Nanobody mutations against a Sphingomonadaceae transcriptional regulator

A lysine stands out from one helix of this target, with a hydrophobic patch on one side and a loop carrying an aspartate on the other. The target is a transcriptional regulator from Sphingomonadaceae, possibly just one domain of it, and the binder is a nanobody (VHH). All structures and binding outcomes here are computational predictions, and none comes from an assay.

Target sequence: MAQDDQAPIAAHALQLALKAAGDNQSELARVCGCSQGAVWQMLNKPQPRLSHLYVLKVEQAYGIPRHLLRPDIYPRPIEAVQTDQVQAA

Starting nanobody: EVQLVESGGGLVQPGGSLRLSCVGSGRISSIFLMGWYRQAPGQEPEFLARILSGGITNYADSVKGRFTISRDLAKSTVYLQMDYLKPEDTAVYYCNADSFLNPPEAWGQGTQVTVSS

Modelled complex:
């Protein structure tokens, strides 16, 4: 992956998780099962992204797709007949 | 890619109520949350409320108990019910959507709410 396109995607998905937590790092930490300090560290990296350890927990809690939280790990689902996976709501 | 249109603003007396509406169009299936902000002249923009696609809501402390966010998924519409309005609620109210798209955010044009006797 030579392009930086995935880094903005992952950073934005982490920001959506923080918004879902009411802009509260301690609440996001509770959802992840980690310390508030770990959340702070993830948010303050040069390229913020959710640690792979918490991706499925955040997806379960807030509905943010794993392939947006960590596009470097999870492939995007089939696009031919679906939009981004947000078709159900 | 997502367009938002607010409506429902107007002039109301203190203690009164208004219901704002925000209709989304375009690639609305990708919207993760919708919400409301306001900005009074000379003030910074203020977050008020948001509703996530899963139904979770968040409110700013300044409006909790007086404002209620809700949605009609079939109409792609989010509402802000504003009760017990005060003169300090006077502002332009903006609808916001945040999404899985690029660019991820969309904003409406704003609707004026004026609370005055």
């Amino acid at each position: 992956m030579a392009q930086d396109d995935q880094a903005p995607i992952a950073a934005h998905a982490l920001q959506l998780a923080l918004k879902a937590a009411g802009d509260n790092q301690s609440e996001l930490a509770r959802v992840c099962g980690c310390s508030q300090g770990a959340v702070w560290q993830m948010l303050n990296k040069p390229q913020p992204r959710l640690s792979h350890l918490y991706v499925l927990k955040v997806e379960q809690a807030y509905g943010i797709p794993r392939h947006l939280l960590r596009p470097d790990i999870y492939p995007r689902p089939i696009e031919a007949v679906q939009t981004d996976q947000v078709q159900a709501a | 890619e997502v367009q938002l249109v607010e409506s429902g603003g107007g002039l109301v007396q203190p203690g009164g109520s208004l219901r704002l509406s925000c209709v989304g169009s375009g690639r609305i299936s990708s919207i993760f949350l919708m919400g409301w902000y306001r900005q009074a002249p000379g003030q910074e923009p203020e977050f008020l409320a948001r509703i996530l696609s899963g139904g979770i809501t968040n409110y700013a402390d300044s409006v909790k108990g007086r404002f209620t966010i809700s949605r009609d998924l079939a109409k792609s519409t989010v509402y802000l019910q504003m009760d017990y309005l005060k003169p300090e609620d006077t502002a332009v109210y903006y609808c916001n959507a945040d999404s899985f798209l690029n660019p991820p955010e969309a904003w409406g044009q704003g609707t004026q709410v004026t609370v005055s006797s």

Numbering runs sequentially along each chain, with no antibody scheme. The lysine is the target's Lys19, the aspartate is Asp23, and the patch includes Leu16, Ala20, Tyr62, Ile64, Pro65 and Leu68. Each mutant is made from the baseline, the best design so far, and is compared with it. Mutations are dropped unless the mutant becomes the new baseline.

1. S30R changes a CDR1 serine that hydrogen bonds to the target's Asp84. Predicted binding is about the same, so the baseline stays. Arg30 only grazes the target's Thr83 and Asp84 and forms no salt bridge. The serine's hydrogen bond, out on the target's C-terminal stretch, apparently contributes little.

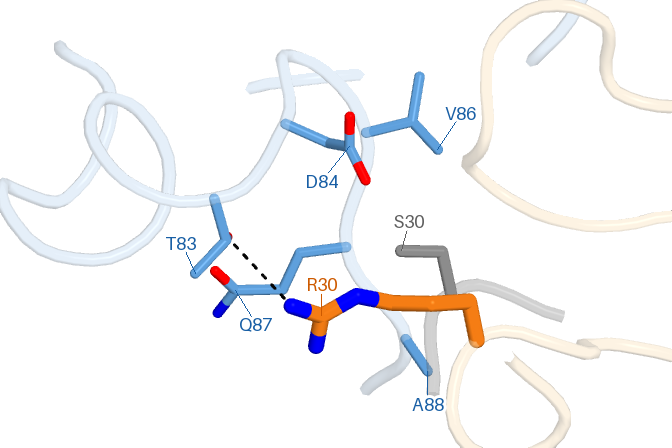
S30R near target Thr83 and Asp84, with the old side chain in gray, the new one in orange and target residues in blue. Only one of the repeated predictions is pictured each time, with dashes for its possible hydrogen bonds; the text follows the consensus of the predictions, so the two can differ.

2. R50E/I56L/D98S alters CDR2 and CDR3. Arg50 packs against the target's Lys19, hydrogen bonds to its backbone and forms a salt bridge with Asp23. Ile56 rests on target Tyr62, while Asp98 pairs with target Lys19, hydrogen bonds to His12 and touches Leu16. The modelled interaction gets weaker. The nanobody docks differently, with Glu50 at the target's His67 and Arg76, Leu56 on its Pro8, Ile9 and His12, and Ser98 making no lasting contact. An acid facing Asp23 would be repelled, which may explain the move, though the other mutations could contribute.

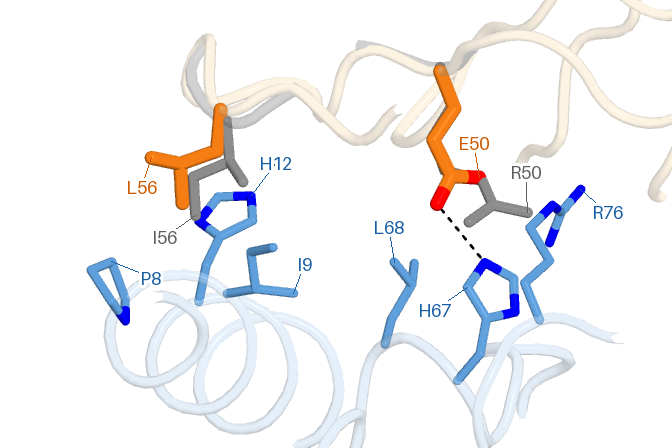
R50E/I56L with target Pro8, Ile9, His12, His67 and Arg76, the old binder laid onto the new pose.

3. S30R/F100I combines the CDR1 arginine, again replacing the serine bonded to target Asp84, with a change to CDR3's Phe100, which lies on the target's Leu16, Pro65 and Leu68. The result is a predicted loss. Arg30 has no stable partner, and Ile100 keeps both leucines but misses Pro65, although the binder's Leu33 picks up Leu16. Since S30R alone is neutral, F100I is the likely cause: a short, branched side chain covers less of the patch than a ring.

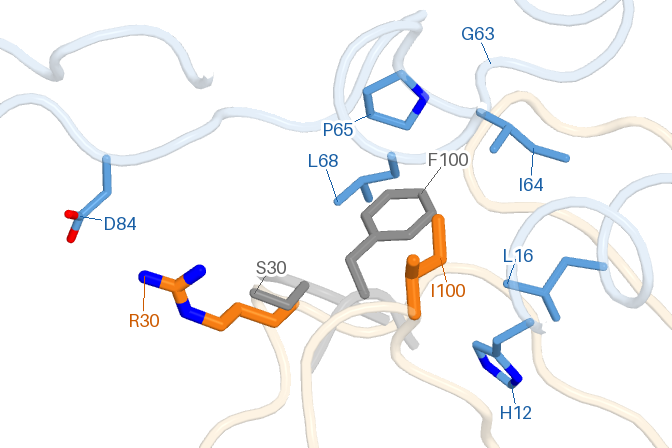
S30R/F100I with target Leu16, Pro65, Leu68 and Asp84.

4. L33Y/R50F/N58K surrounds the target's lysine. Leu33 in CDR1 packs against Lys19, Arg50 holds Lys19 and Asp23, and Asn58 in CDR2 sits on the target's Gly22. By the model, this mutant is far less likely to bind. It has no reliable placement, so no new contacts can be read. Losing the arginine's charge while crowding this corner with larger side chains is a plausible cause.

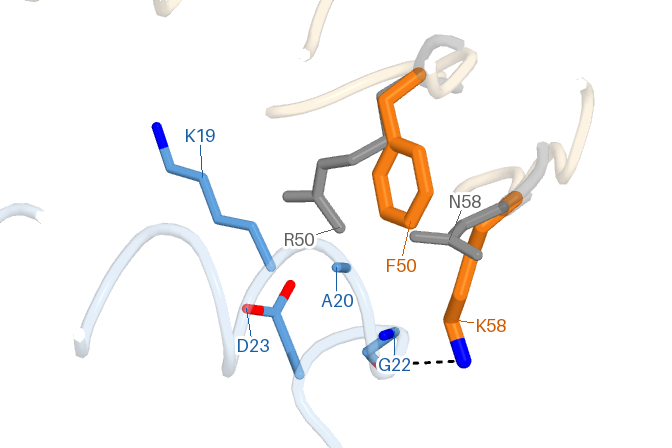
R50F/N58K with target Lys19, Ala20, Gly22 and Asp23.

5. L101Y replaces a CDR3 leucine that only brushes the target's Asp84. The modelled interaction gets stronger, and this mutant becomes the baseline. Tyr101 packs against the target's Leu68 and Arg76 and hydrogen bonds to Arg76. Tyrosine probably suits this border between nonpolar and charged surface because it offers both a flat ring and a polar hydroxyl.

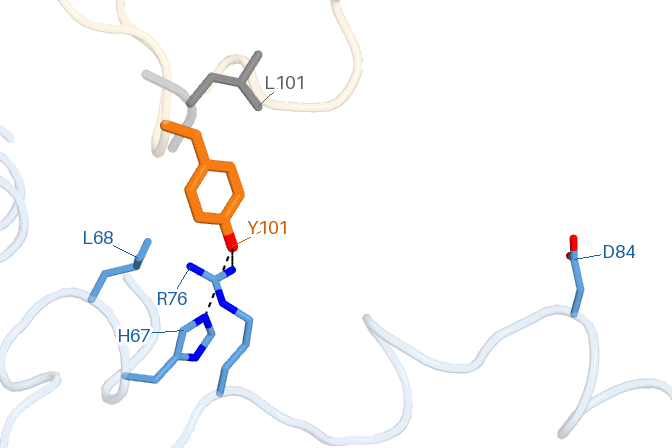
L101Y with target His67, Leu68, Arg76 and Asp84.

6. N58T/S99N/F100W changes one CDR2 and two CDR3 residues. In the new baseline, Asn58 hydrogen bonds to the target backbone at Ala20 and Gly22, Ser99 bonds through its own backbone to target His12, and Phe100 covers target Leu16, Ile64, Pro65 and Leu68. The predicted effect is strongly negative. Asn99 keeps the backbone bond, but Thr58 hardly reaches the target and Trp100 leaves Leu16. The binder's Phe32 and Ile56 lose target Tyr62, which its Leu52 now touches. Both the missing hydrogen bonds and the bulkier ring could be responsible.

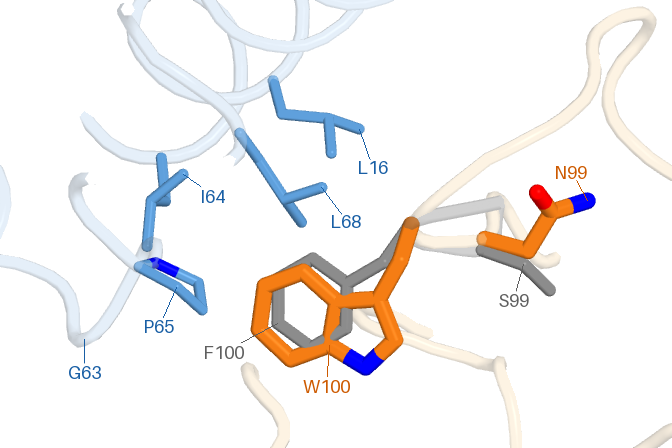
S99N/F100W with target Leu16, Ile64, Pro65 and Leu68.

7. Y101M swaps out the tyrosine that lies against the target's Leu68 and Arg76 and hydrogen bonds to the latter. It is predicted to impair binding. Met101 settles on nothing, which suggests that a flexible hydrophobic chain cannot replace the ring and hydroxyl.

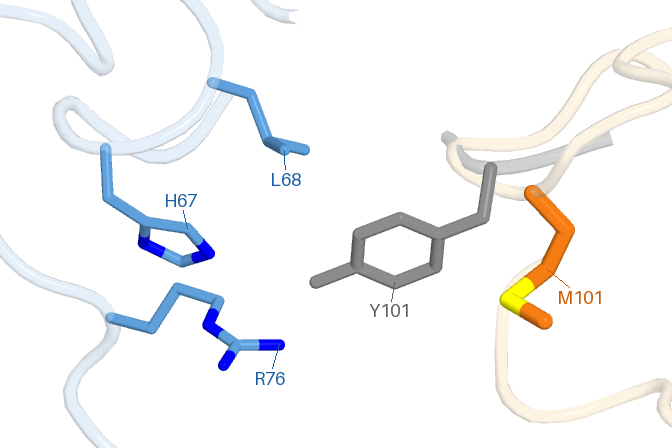
Y101M with target His67, Leu68 and Arg76.

8. Y101K puts a positive charge in place of the same tyrosine, next to target Leu68 and Arg76. The predicted loss is large. Lys101 also finds no lasting contact, and repulsion from Arg76 may be why it fares worse than methionine.

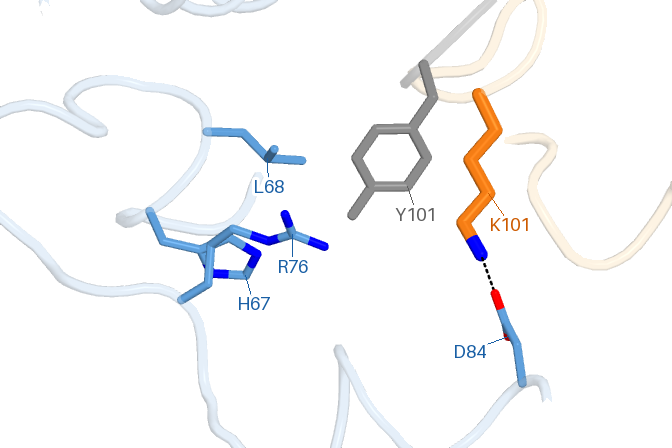
Y101K with target Leu68, Arg76 and Asp84.

9. R50K keeps the charge of the CDR2 arginine that packs on the target's Lys19, bonds to its backbone and pairs with Asp23. The modelled interaction gets much weaker. Lys50 retains the salt bridge and the backbone hydrogen bond but no longer packs against Lys19, and the binder's Asn58 loses its bond to target Gly22. Charge alone is therefore not enough. Arginine's broad, flat guanidinium group probably supplies packing and helps position its neighbour.

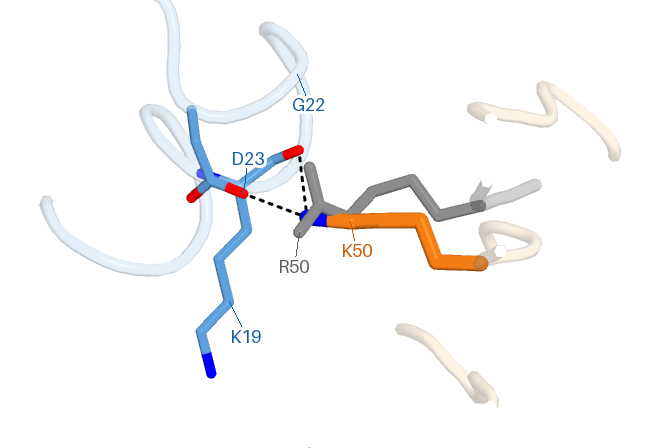
R50K with target Lys19, Gly22 and Asp23.

10. F32L/R50L/S99N touches all three CDRs. Phe32 sits among the target's Leu16, Ala20, Tyr62 and Ile64, Arg50 engages its Lys19 and Asp23, and the Ser99 backbone bonds to its His12. This combination is predicted to impair binding severely, and the model finds no convincing pose. Removing a central ring and a salt bridge together likely leaves too little to orient the nanobody, though their shares cannot be separated.

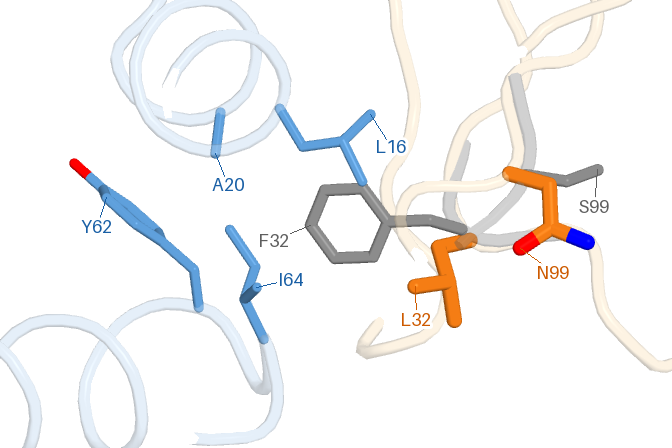
F32L/S99N laid onto the earlier design's pose, with target Leu16, Ala20, Tyr62 and Ile64.

11. F32I changes only the CDR1 ring nestled among target Leu16, Ala20, Tyr62 and Ile64. A large predicted loss follows. Ile32 reaches just Leu16, the pose shifts, and the binder's Tyr101 comes off target Leu68. Isoleucine is amply hydrophobic, so the ring's size and shape seem to be what seats the nanobody here.

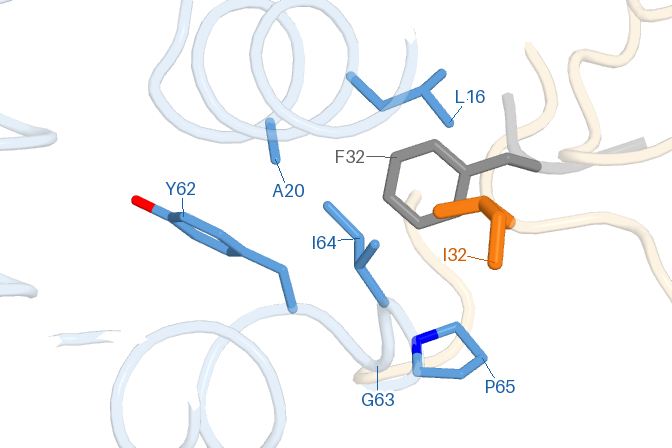
F32I with target Leu16, Ala20, Tyr62 and Ile64.

12. R50L/F100W replaces the arginine at target Lys19 and Asp23, along with the phenylalanine on target Leu16, Ile64, Pro65 and Leu68. The predicted effect is negative. In a shifted pose, Leu50 touches target Ala20, and Trp100 trades Leu16 for Gly63. Framework residues Tyr37 and Phe47 reach the target's Asp23 and Gly22, respectively. The binder's Leu52 takes over target Tyr62 from Ile56, and its Asn58 lets go of Gly22. These substitute contacts apparently do not repay the lost ones.

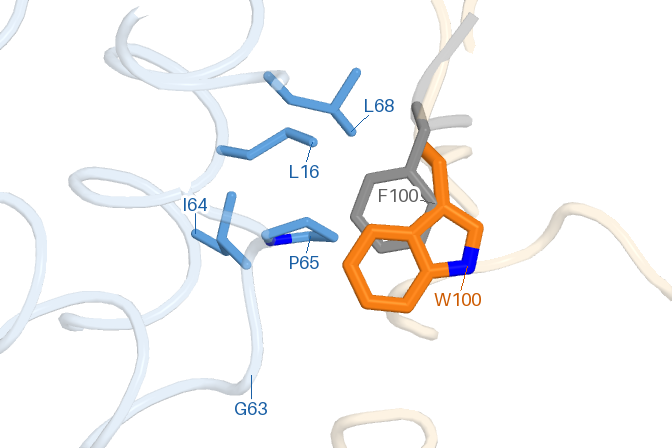
F100W with target Leu16, Gly63, Ile64, Pro65 and Leu68.

13. F32Y/N58L/E105D adds a hydroxyl to the ring in the target's Leu16 patch, removes the amide bonded to its Ala20 and Gly22 backbone, and shortens the CDR3 glutamate paired with its Lys19. The model makes binding much less likely. The nanobody adopts another pose, with Tyr32 against the target's His67, Leu68 and Arg76, Leu58 on its Gly63, and Asp105 unpartnered. A hydroxyl may fit poorly in the original nonpolar site, but the polar contacts lost at 58 and 105 could matter as much.

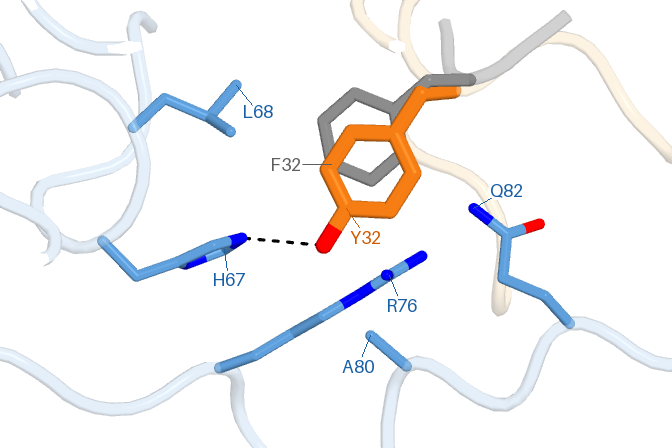
F32Y with target His67, Leu68 and Arg76, the old binder laid onto the new pose.

14. S53R/N102T changes a CDR2 serine and a CDR3 asparagine, neither in steady contact with the target. It is predicted to improve binding and becomes the baseline, with Tyr101 retained. Arg53 still has no partner, while Thr102 packs against the target's Pro8 and Ile9. Threonine's methyl group suits those nonpolar residues and may account for the gain, but neither mutation is tested alone.

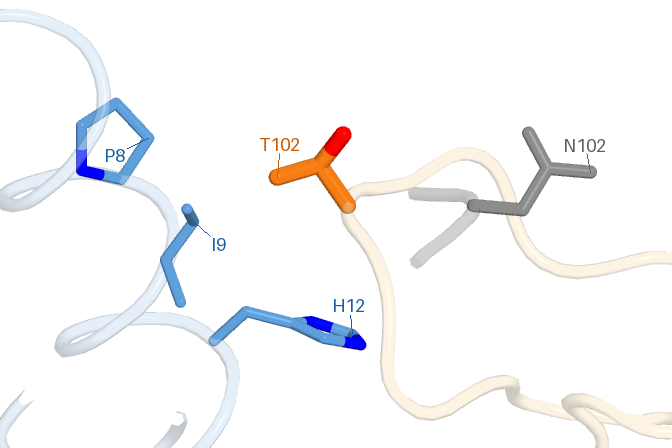
N102T with target Pro8, Ile9 and His12.

15. S99G/E105Q removes the side chain from the CDR3 residue whose backbone bonds to target His12, and neutralizes the glutamate paired with target Lys19. The modelled interaction gets weaker. Gly99 keeps the backbone bond and the binder's Phe100 gains contact with target Leu16, but Gln105 only skims Lys19. The missing salt bridge is the simplest explanation, although glycine could also loosen the loop.

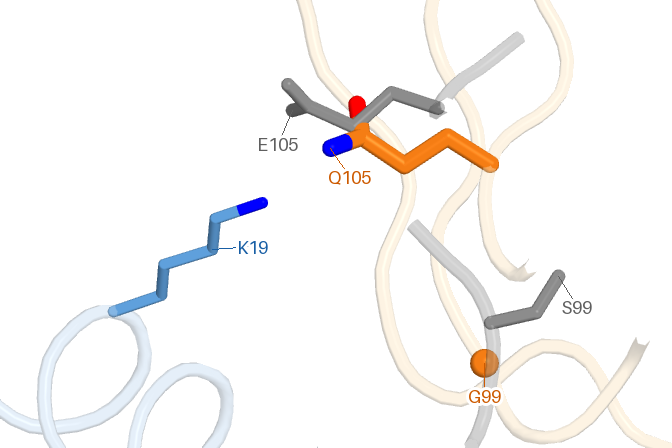
S99G/E105Q with target Lys19.

16. R53S/Y101F/T102V reverts the unpartnered Arg53 and removes two CDR3 hydroxyls. In this baseline, Tyr101 packs against and hydrogen bonds to the target's Arg76 and Asp84, and Thr102 touches its Pro8 and Ile9. The outcome is a predicted loss. Phe101 keeps a backbone bond to target His12 but leaves Arg76 for Asp84, Gln85 and Val86. Val102 touches only Ile9, and Ser53 has no steady contact. This fits a role for the tyrosine hydroxyl in holding the ring at Arg76, without proving it.

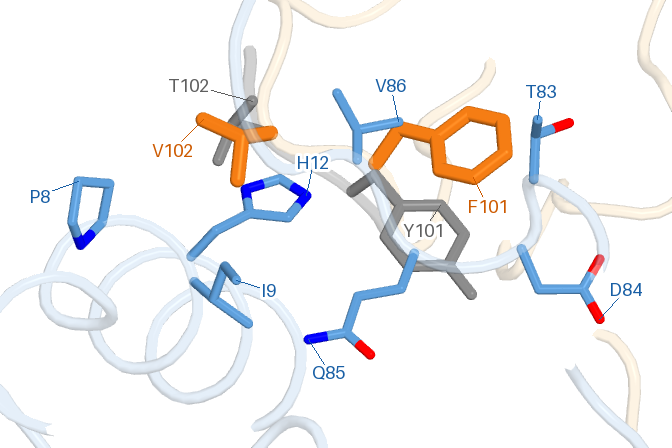
Y101F/T102V with target Pro8, Ile9, His12, Asp84, Gln85 and Val86.

17. G54V/D98V/S99F introduces hydrophobic side chains in CDR2 and CDR3. Gly54 has no regular target contact, Asp98 engages the target's His12, Leu16 and Lys19, and Ser99 has its backbone bond to His12. The predicted effect is positive, making this the baseline. Val54 and the binder's Leu52 now pack on target Tyr62, and Phe99 keeps the backbone bond. Val98 only grazes Leu16 and Lys19, and the binder's Arg50 sits close to the like charge of Lys19. Better burial of Tyr62 may outweigh the lost salt bridge, but no single mutation can be credited.

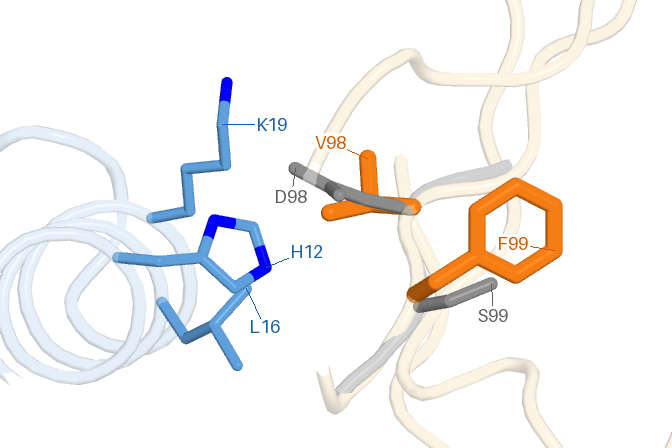
D98V/S99F with target His12, Leu16 and Lys19.

Mutant 17 is the best design overall. It carries S53R/G54V/D98V/S99F/L101Y/N102T, has a confidently modelled interface, and is far more likely to bind than the starting nanobody, by the model.

Final nanobody: EVQLVESGGGLVQPGGSLRLSCVGSGRISSIFLMGWYRQAPGQEPEFLARILRVGITNYADSVKGRFTISRDLAKSTVYLQMDYLKPEDTAVYYCNAVFFYTPPEAWGQGTQVTVSS

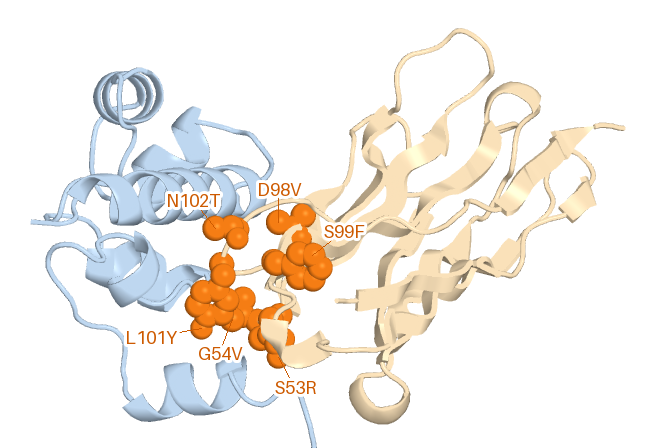
The final complex, with the target in pale blue, the binder in pale orange and side chains that differ from the start as orange spheres.

For this target, the predictions favor phenylalanine at binder position 32, against target Leu16, Ala20 and Ile64, and arginine at 50, across target Lys19 and Asp23. They also favor tyrosine at 101, against target Leu68 and Arg76. Single mutations support all three choices.

With less certainty, since the evidence comes from combined mutations, they favor Phe100 on the target's Pro65 and Leu68, Asn58 at its Gly22 backbone, and Glu105 paired with its Lys19. Aliphatic residues at binder positions 52, 54 and 56 suit the target's Tyr62. Position 99 bonds to target His12 through its backbone and keeps that bond with varied side chains, while the acid at 98 is dispensable in the final combination.

The predictions argue against smaller aliphatic residues at 32 or 100, tryptophan at 100, flexible or positive side chains at 101, and any of the tested replacements for Arg50, even lysine.